# Reshaping a nanobody against an SCP2 domain-containing protein

The target is an SCP2 domain-containing protein from Alphaproteobacteria.

Target sequence: MPSTEILDALNADPSVQRRLRFANCVFRIETGGDCWLLALQGGKVAPAPADAAADVTIRIAPEAWAAFQQPVPPPGCHDIYAMAETGRADVSGDFLTLFRYSYVLKDILQQLATGRMFG

Starting nanobody, numbered sequentially: EVQLVESGGGVVQPGGSLRLSCAASGSISSDDLRAWYRQAPGKQRELVALIFSSGMKDSADSVKGRFTISRVNAKDTVYLQMNSLRPEDTALYYCYMLQHPDDELPEYWGQGTLVTVSS

This is the structural model for those sequences.
């Protein structure tokens, strides 16, 4: 479950607000035994309802997720594209939506996973 | 400014093959998404296949196993190899580009190349 404190900090960040201002999508992130449903909507990121349909699903191998959580992730585990290219993650769904939000999603996931609040 | 020019369309019998090309020129980002869309008479334009600059790609279920998207980044060119063509593949085929994540991106469209599959 993503931290409410970190979500509040992300939603207070003007950069996140700007980069998500036109968003209206749900990402499903599976990391081994965990599942996060993240709604990106109207300049904010929040947990989606448990029954929400995801626009994009990203399934990350447990070892890749652990490596991604490091302060400086190693090559091949440093972003979603690298993990997918090397077989460490599987991506399905609306790839246009993935493309549009891939950079801000990477930043959101790193903060949620590591607990670091600023850039 | 980016310009997209399609080529390779034509008339082919069912079961035949065609290879479409889309050359891009202008100020091209190193992190872009390229795609092929098609529009048959009386139908809405639909996504056929897409490919990221990384090589990550996807295609519509209706063309999986028959159509293959590829790209040569050094030539700023994407290809659509179309095999086992069917009459329902008859359409105008459009090249498409999103230039960069994280921005409200200008979309670029080619003028279209006609593919006709008839006996």
């Amino acid at each position: 479950m993503p931290s409410t404190e970190i979500l509040d900090a992300l939603n207070a960040d003007p950069s996140v607000q700007r980069r998500l201002r036109f968003a209206n999508c749900v990402f499903r992130i599976e990391t081994g035994g965990d599942c996060w449903l993240l709604a990106l909507q109207g300049g904010k990121v929040a947990p989606a309802p448990a029954d929400a349909a995801a626009d994009v699903t990203i399934r990350i191998a447990p070892e890749a997720w652990a490596a991604f959580q490091q302060p400086v992730p190693p090559p091949g585990c440093h972003d979603i594209y690298a993990m997918a290219e090397t077989g460490r993650a599987d991506v399905s769904g609306d790839f246009l939506t993935l493309f549009r939000y891939s950079y801000v999603l990477k930043d959101i996931l790193q903060q949620l996973a590591t607990g670091r609040m600023f850039g | 400014e980016v310009q997209l020019v399609e080529s390779g369309g034509g008339v082919v019998q069912p079961g035949g093959s065609l290879r479409l090309s889309c050359a891009a020129s202008g100020s091209i980002s190193s992190d872009d998404l390229r795609a092929w869309y098609r529009q048959a008479p009386g139908k809405q334009r639909e996504l056929v296949a897409l490919i990221f600059s990384s090589g990550m790609k996807d295609s519509a279920d209706s063309v999986k196993g028959r159509f293959t998207i590829s790209r040569v980044n050094a030539k700023d060119t994407v290809y659509l190899q179309m095999n086992s063509l069917r009459p329902e593949d008859t359409a105008l085929y459009y090249c498409y580009m999103l230039q960069h994540p994280d921005d409200e991106l200008p979309e670029y469209w080619g003028q279209g190349t006609l593919v006709t599959v008839s006996s």

None of these binders has been made or assayed, so all structures and binding effects are predictions.

## 1. H100F and E104I

The first mutant makes two swaps in the binder's CDR3 loop, H100F and E104I, and is predicted to weaken binding sharply. In the starting design, H100 rests against target Y103, while E104 forms a salt bridge with target R21 and touches F22. The mutant cannot be placed reliably on the target, perhaps because both polar groups are gone. The starting design remains the baseline.

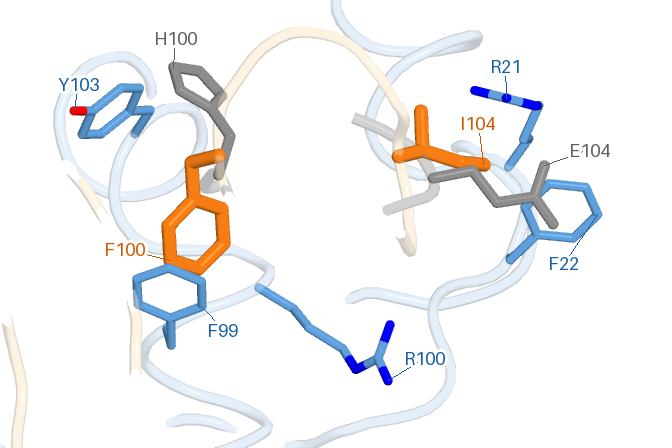
H100F and E104I overlaid on the earlier pose, with old side chains gray, new ones orange, and target R21, F22, F99, R100 and Y103 blue. Throughout, dashed lines are the polar contacts of just the one model drawn; the text goes by what most predictions agree on, which may be fewer bonds.

## 2. L33G, L50F, F52Y and L98V

Together, L33G, L50F, F52Y and L98V are expected to hurt. Glycine removes the side chain that covered target L96 and F99, and the salt bridge to target R21 also disappears. These losses may outweigh a new hydrogen bond from Y52 to the backbone of target F95, even though F50 and V98 keep hydrophobic contacts.

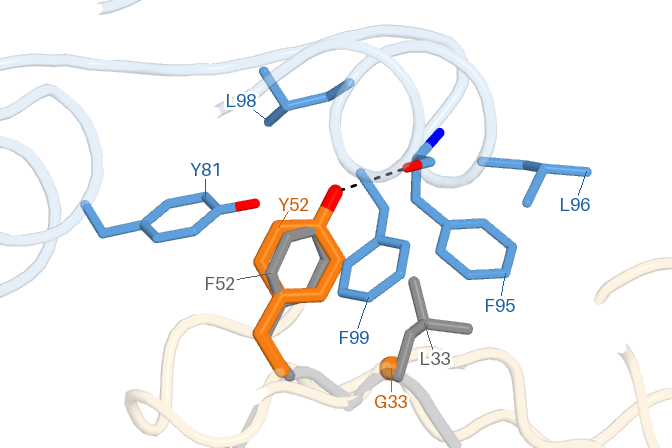
F52Y and L33G beside target Y81, F95, L96, L98 and F99.

## 3. F52G and L98M

The pair F52G and L98M is predicted to be neutral, so the baseline stands. Binder position 52 gives up its contacts with target Y81, F95, L98 and F99. Meanwhile, M98 keeps target F99 and R100 and also reaches L96, so a gain may be masking a loss.

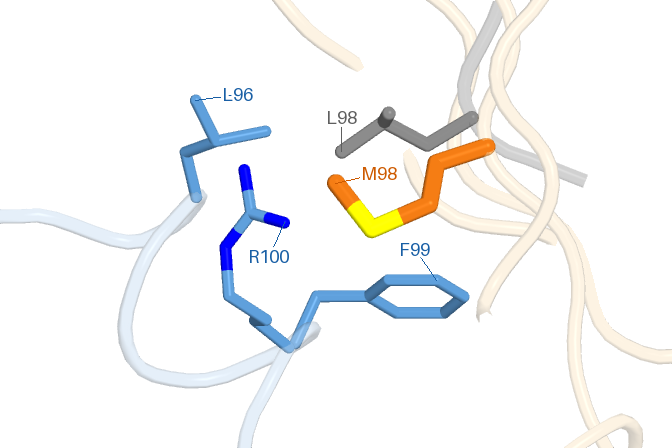
L98M with target L96, F99 and R100.

## 4. F52M, D58V and E107Q

With F52M, D58V and E107Q, the mutant ranks far lower. M52 retains most of the ring's partners and V58 still meets target F95, but uncharged Q107 only grazes target R100, where glutamate made a salt bridge. That lost pairing is a plausible cause, though no mutant isolates it.

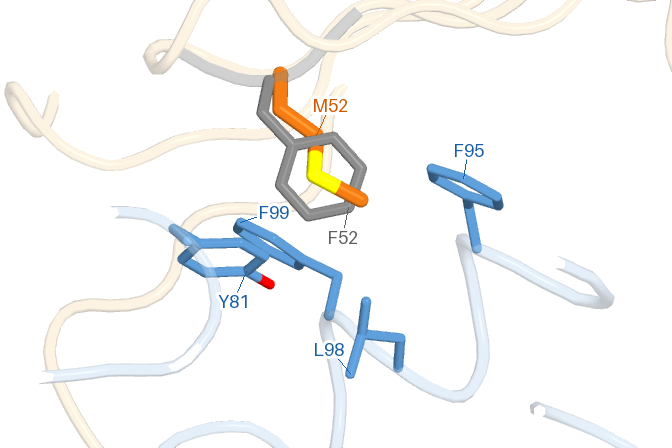
F52M among target Y81, F95, L98 and F99.

## 5. Y96Q, L98F and D102N

Combining Y96Q, L98F and D102N is computed to be highly unfavorable. In the baseline, binder L98 sits against target F99 and R100, D102 pairs with target R19, and Y96 makes only faint contact. No dependable complex emerges, so crowding by the new ring and loss of charge are only possible explanations.

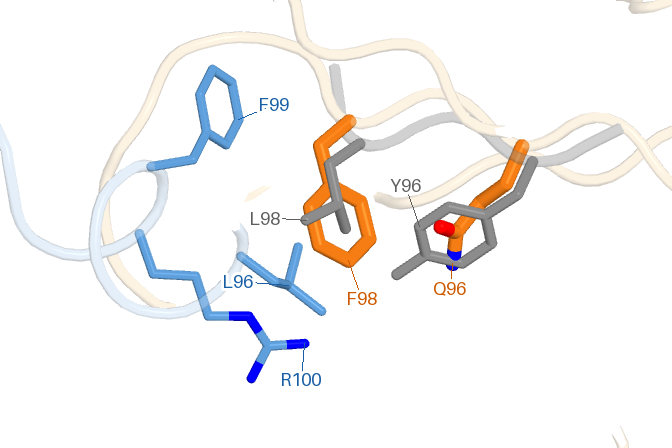
L98F and Y96Q near target L96, F99 and R100.

## 6. R34M, D102G and E104D

The swaps R34M, D102G and E104D leave predicted binding about level and are not kept. Binder position 34 has no lasting contact either way, while the CDR3 swaps forfeit salt bridges to target R19 and R21. Binder D103 picks up target R18 instead, suggesting that this acidic loop can meet the arginines in several ways.

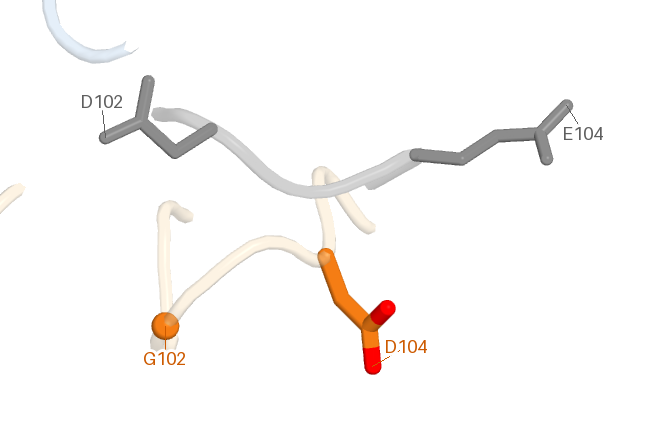
D102G and E104D, with the old binder overlaid on the new pose and no target residue near enough to draw.

## 7. D32S, L33F, D58L and E107N

A mutant carrying D32S, L33F, D58L and E107N is predicted to be strongly deleterious. Its placement is uncertain, leaving only the old contacts as clues. Phenylalanine may be too bulky where L33 meets target L96 and F99, and asparagine cannot reproduce the salt bridge from E107 to target R100.

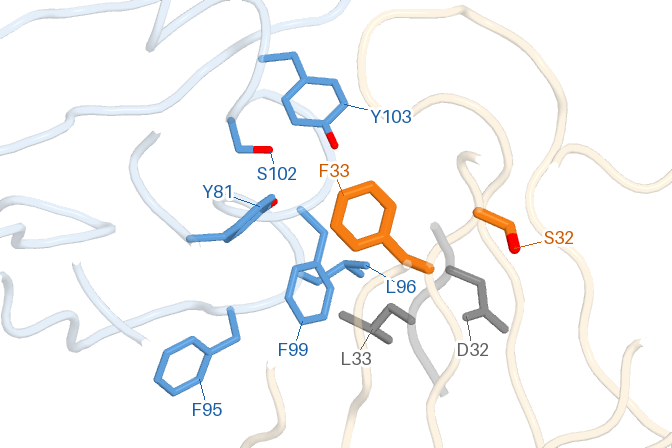
L33F and D32S with nearby target residues, including F95, L96 and F99.

## 8. D32N, M56L, D58N and L98I

Introducing D32N, M56L, D58N and L98I is predicted to strengthen binding, and this becomes the baseline. N32 still brushes target F99, L56 and N58 lie against target F95, and I98 keeps target F99 and R100. Position 56 even loses target Y81.

The benefit may be indirect: binder H100 gains packing and a backbone hydrogen bond at target F99, which P101 releases, and binder D103 pairs with target R18. No single swap can be credited.

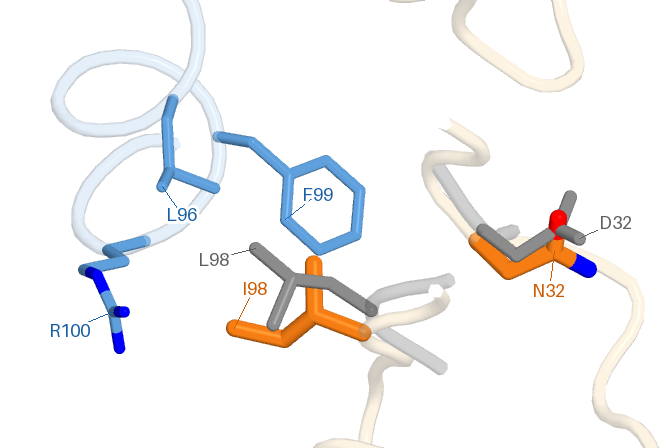
L98I and D32N beside target L96, F99 and R100.

## 9. D31V, L50I, H100Y and D103N

On the new baseline, D31V, L50I, H100Y and D103N are expected to hurt badly. The mutant has no trustworthy bound arrangement. Valine cannot supply a side-chain hydrogen bond where D31 meets target Y103, and N103 lacks the charge that paired with target R18. Either could matter, as could altered packing against target F95 and F99.

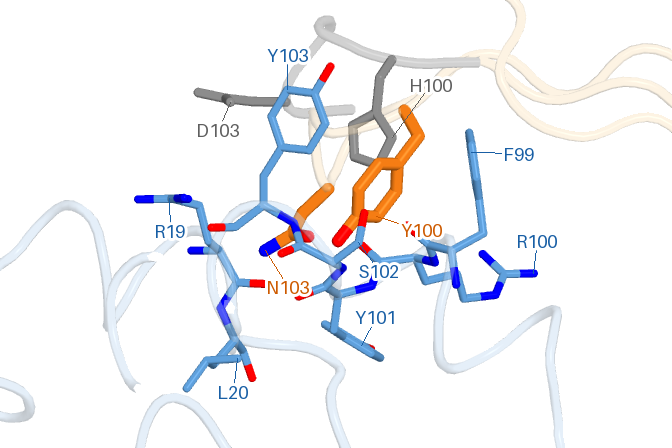
D103N and H100Y overlaid on the earlier pose, near target R19, F99, R100 and Y103.

## 10. S54P, N58D and E104D

Making S54P, N58D and E104D yields a similar rank, and the baseline is retained. D58 touches target F95 as asparagine did, while the shorter D104 scarcely reaches target R21. Proline loses a faint contact with target E85, but neighboring binder S53 gains a hydrogen bond to it, possibly compensating.

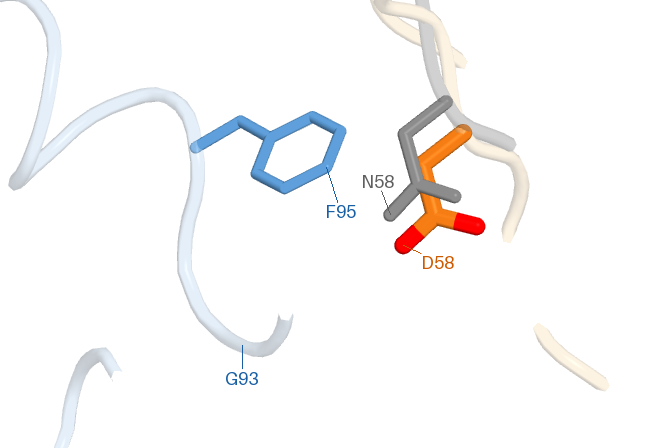
N58D next to target G93 and F95.

## 11. L56Y, Y96V and H100L

The set L56Y, Y96V and H100L is computed to be very unfavorable. Baseline L56 and Y96 contact target F95 and L96, respectively, and H100 hydrogen-bonds to the backbone of target F99. A leucine side chain cannot make that bond, which may contribute, but the mutant's own contacts are too uncertain to read.

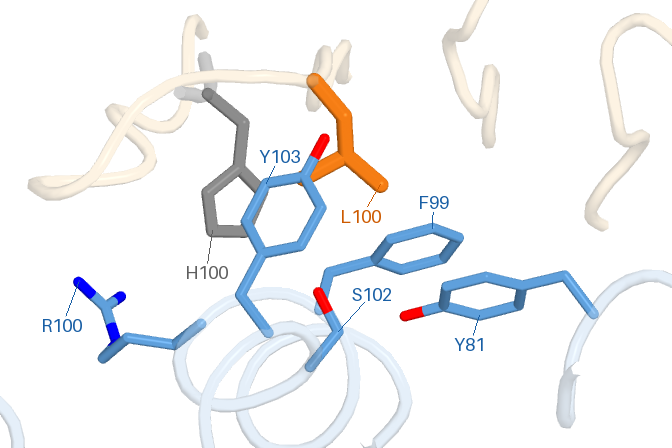
H100L with target Y81, F99, R100, S102 and Y103.

## 12. L50K, L56F, Y96V and L105M

Swapping in L50K, L56F, Y96V and L105M is predicted to weaken binding greatly. No convincing placement is found. Lysine brings a charge to where L50 meets the nonpolar ring of target F95, a likely mismatch. Y96V, shared with the previous mutant, is also suspect because it removes the ring touching target L96.

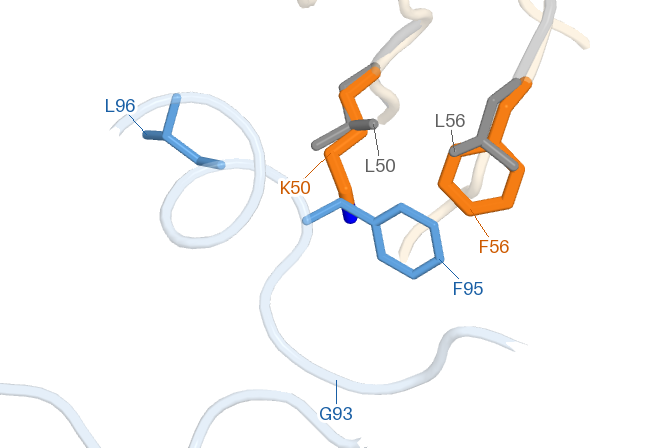
L56F and L50K overlaid on the earlier pose, beside target G93, F95 and L96.

## 13. R34M and H100Y

R34M with H100Y is predicted to be beneficial, and both join the baseline. Y100 preserves histidine's contacts with target F99 and Y103 and adds a hydrogen bond to the backbone of target R100. Binder L56 also gains target Y81 and a backbone hydrogen bond to E85.

M34 makes no stable contact, though it could act indirectly. H100Y also appeared in mutant 9, so a poor combination need not condemn each of its swaps.

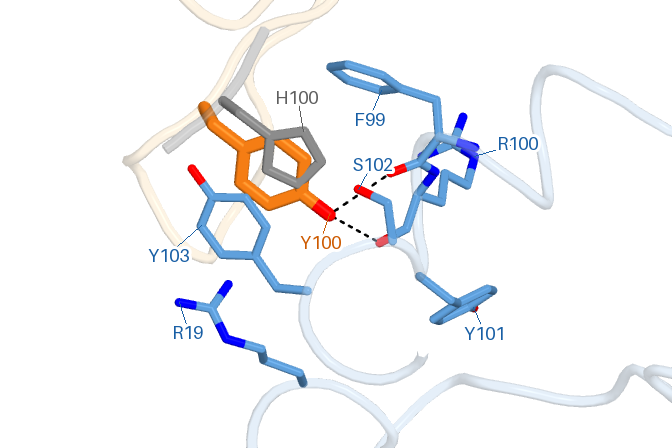
H100Y among target R19, F99, R100, Y101, S102 and Y103.

## 14. D31W and N58L

Adding D31W and N58L makes the design rank much lower. D31 had hydrogen-bonded to target Y103, and N58 had touched target F95. Bulky tryptophan may disrupt a site suited to a small polar group, but without a reliable complex, leucine cannot be cleared either.

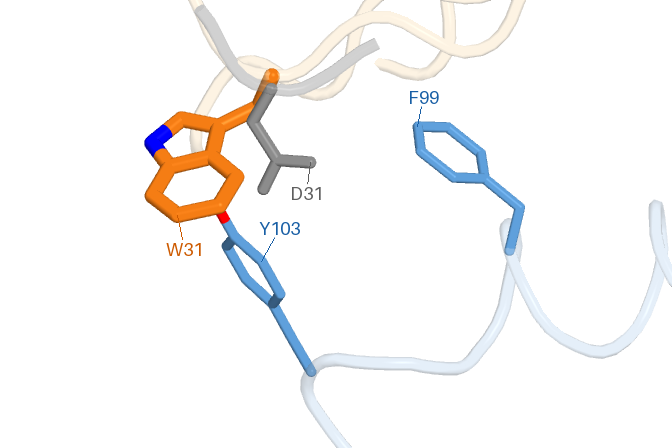
D31W overlaid on the earlier pose, with target F99 and Y103.

## 15. I28V, Y100H and P101V

The trio I28V, Y100H and P101V is expected to help and is carried forward. The restored histidine keeps target F99 and Y103, trading the hydrogen bond to target R100 for one to S102. Neither valine steadily touches the target, yet binder D102 and D103 gain contacts with target R19. Removing proline may let CDR3 settle differently, so histidine is not necessarily better than tyrosine by itself.

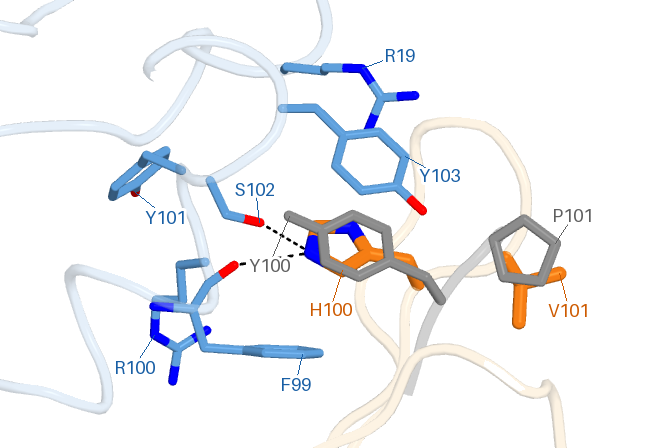
Y100H and P101V near target R19, F99, R100, S102 and Y103.

## 16. L50A, S54E and L105D

For L50A, S54E and L105D, the computed effect is roughly neutral, and the baseline holds. A50 and D105 largely withdraw from target F95 and R100, respectively, E54 stays against target Y81, and the salt bridge to target R21 is lost. Binder L33 now reaches target F95 and binder H100 reaches target R100, which may offset these losses.

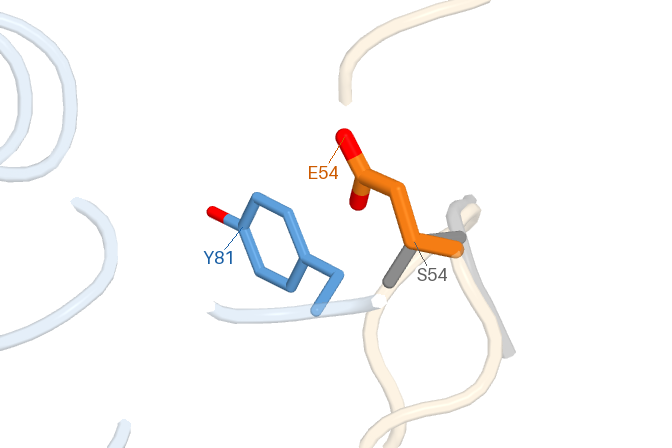
S54E beside target Y81.

## What the predictions favor

The best design is mutant 15, which ranks far higher than the start and has a confidently modelled interface. It carries I28V, D32N, R34M, M56L, D58N, L98I and P101V.

Final sequence: EVQLVESGGGVVQPGGSLRLSCAASGSVSSDNLMAWYRQAPGKQRELVALIFSSGLKNSADSVKGRFTISRVNAKDTVYLQMNSLRPEDTALYYCYMIQHVDDELPEYWGQGTLVTVSS

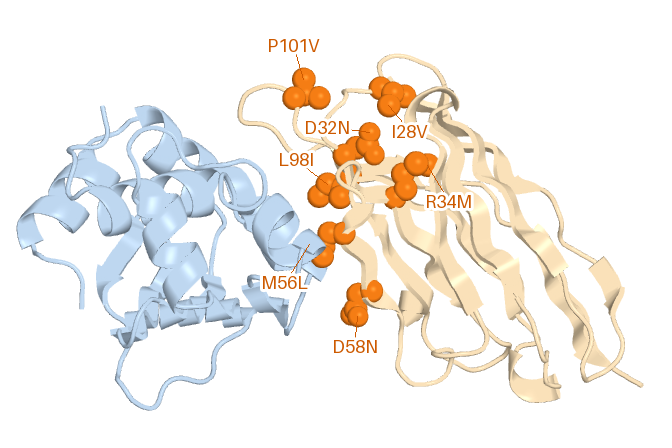
The final complex, with the target pale blue, the binder pale orange, and side chains that differ from the start as orange spheres.

The predictions favor hydrophobic cover for target Y81, F95, L96 and F99, supplied by binder L33, L50, F52, L56, Y96 and I98. Smaller side chains at 50 or 52 are tolerated in mutants that gain packing elsewhere.

Around this patch, they favor polar partners: binder D31 for target Y103, and a hydrogen-bonding ring, histidine or tyrosine, at binder position 100. Acidic D103, E104 and E107 in CDR3 meet target R18, R19, R21 and R100, although the R21 bridge appears dispensable.

In the binder, the predictions argue against a charge at 50, a purely nonpolar side chain at 31, 58 or 100, glycine or phenylalanine at 33, and losing Y96 or the charge of E107. Each warning is an inference, since every mutant combines swaps.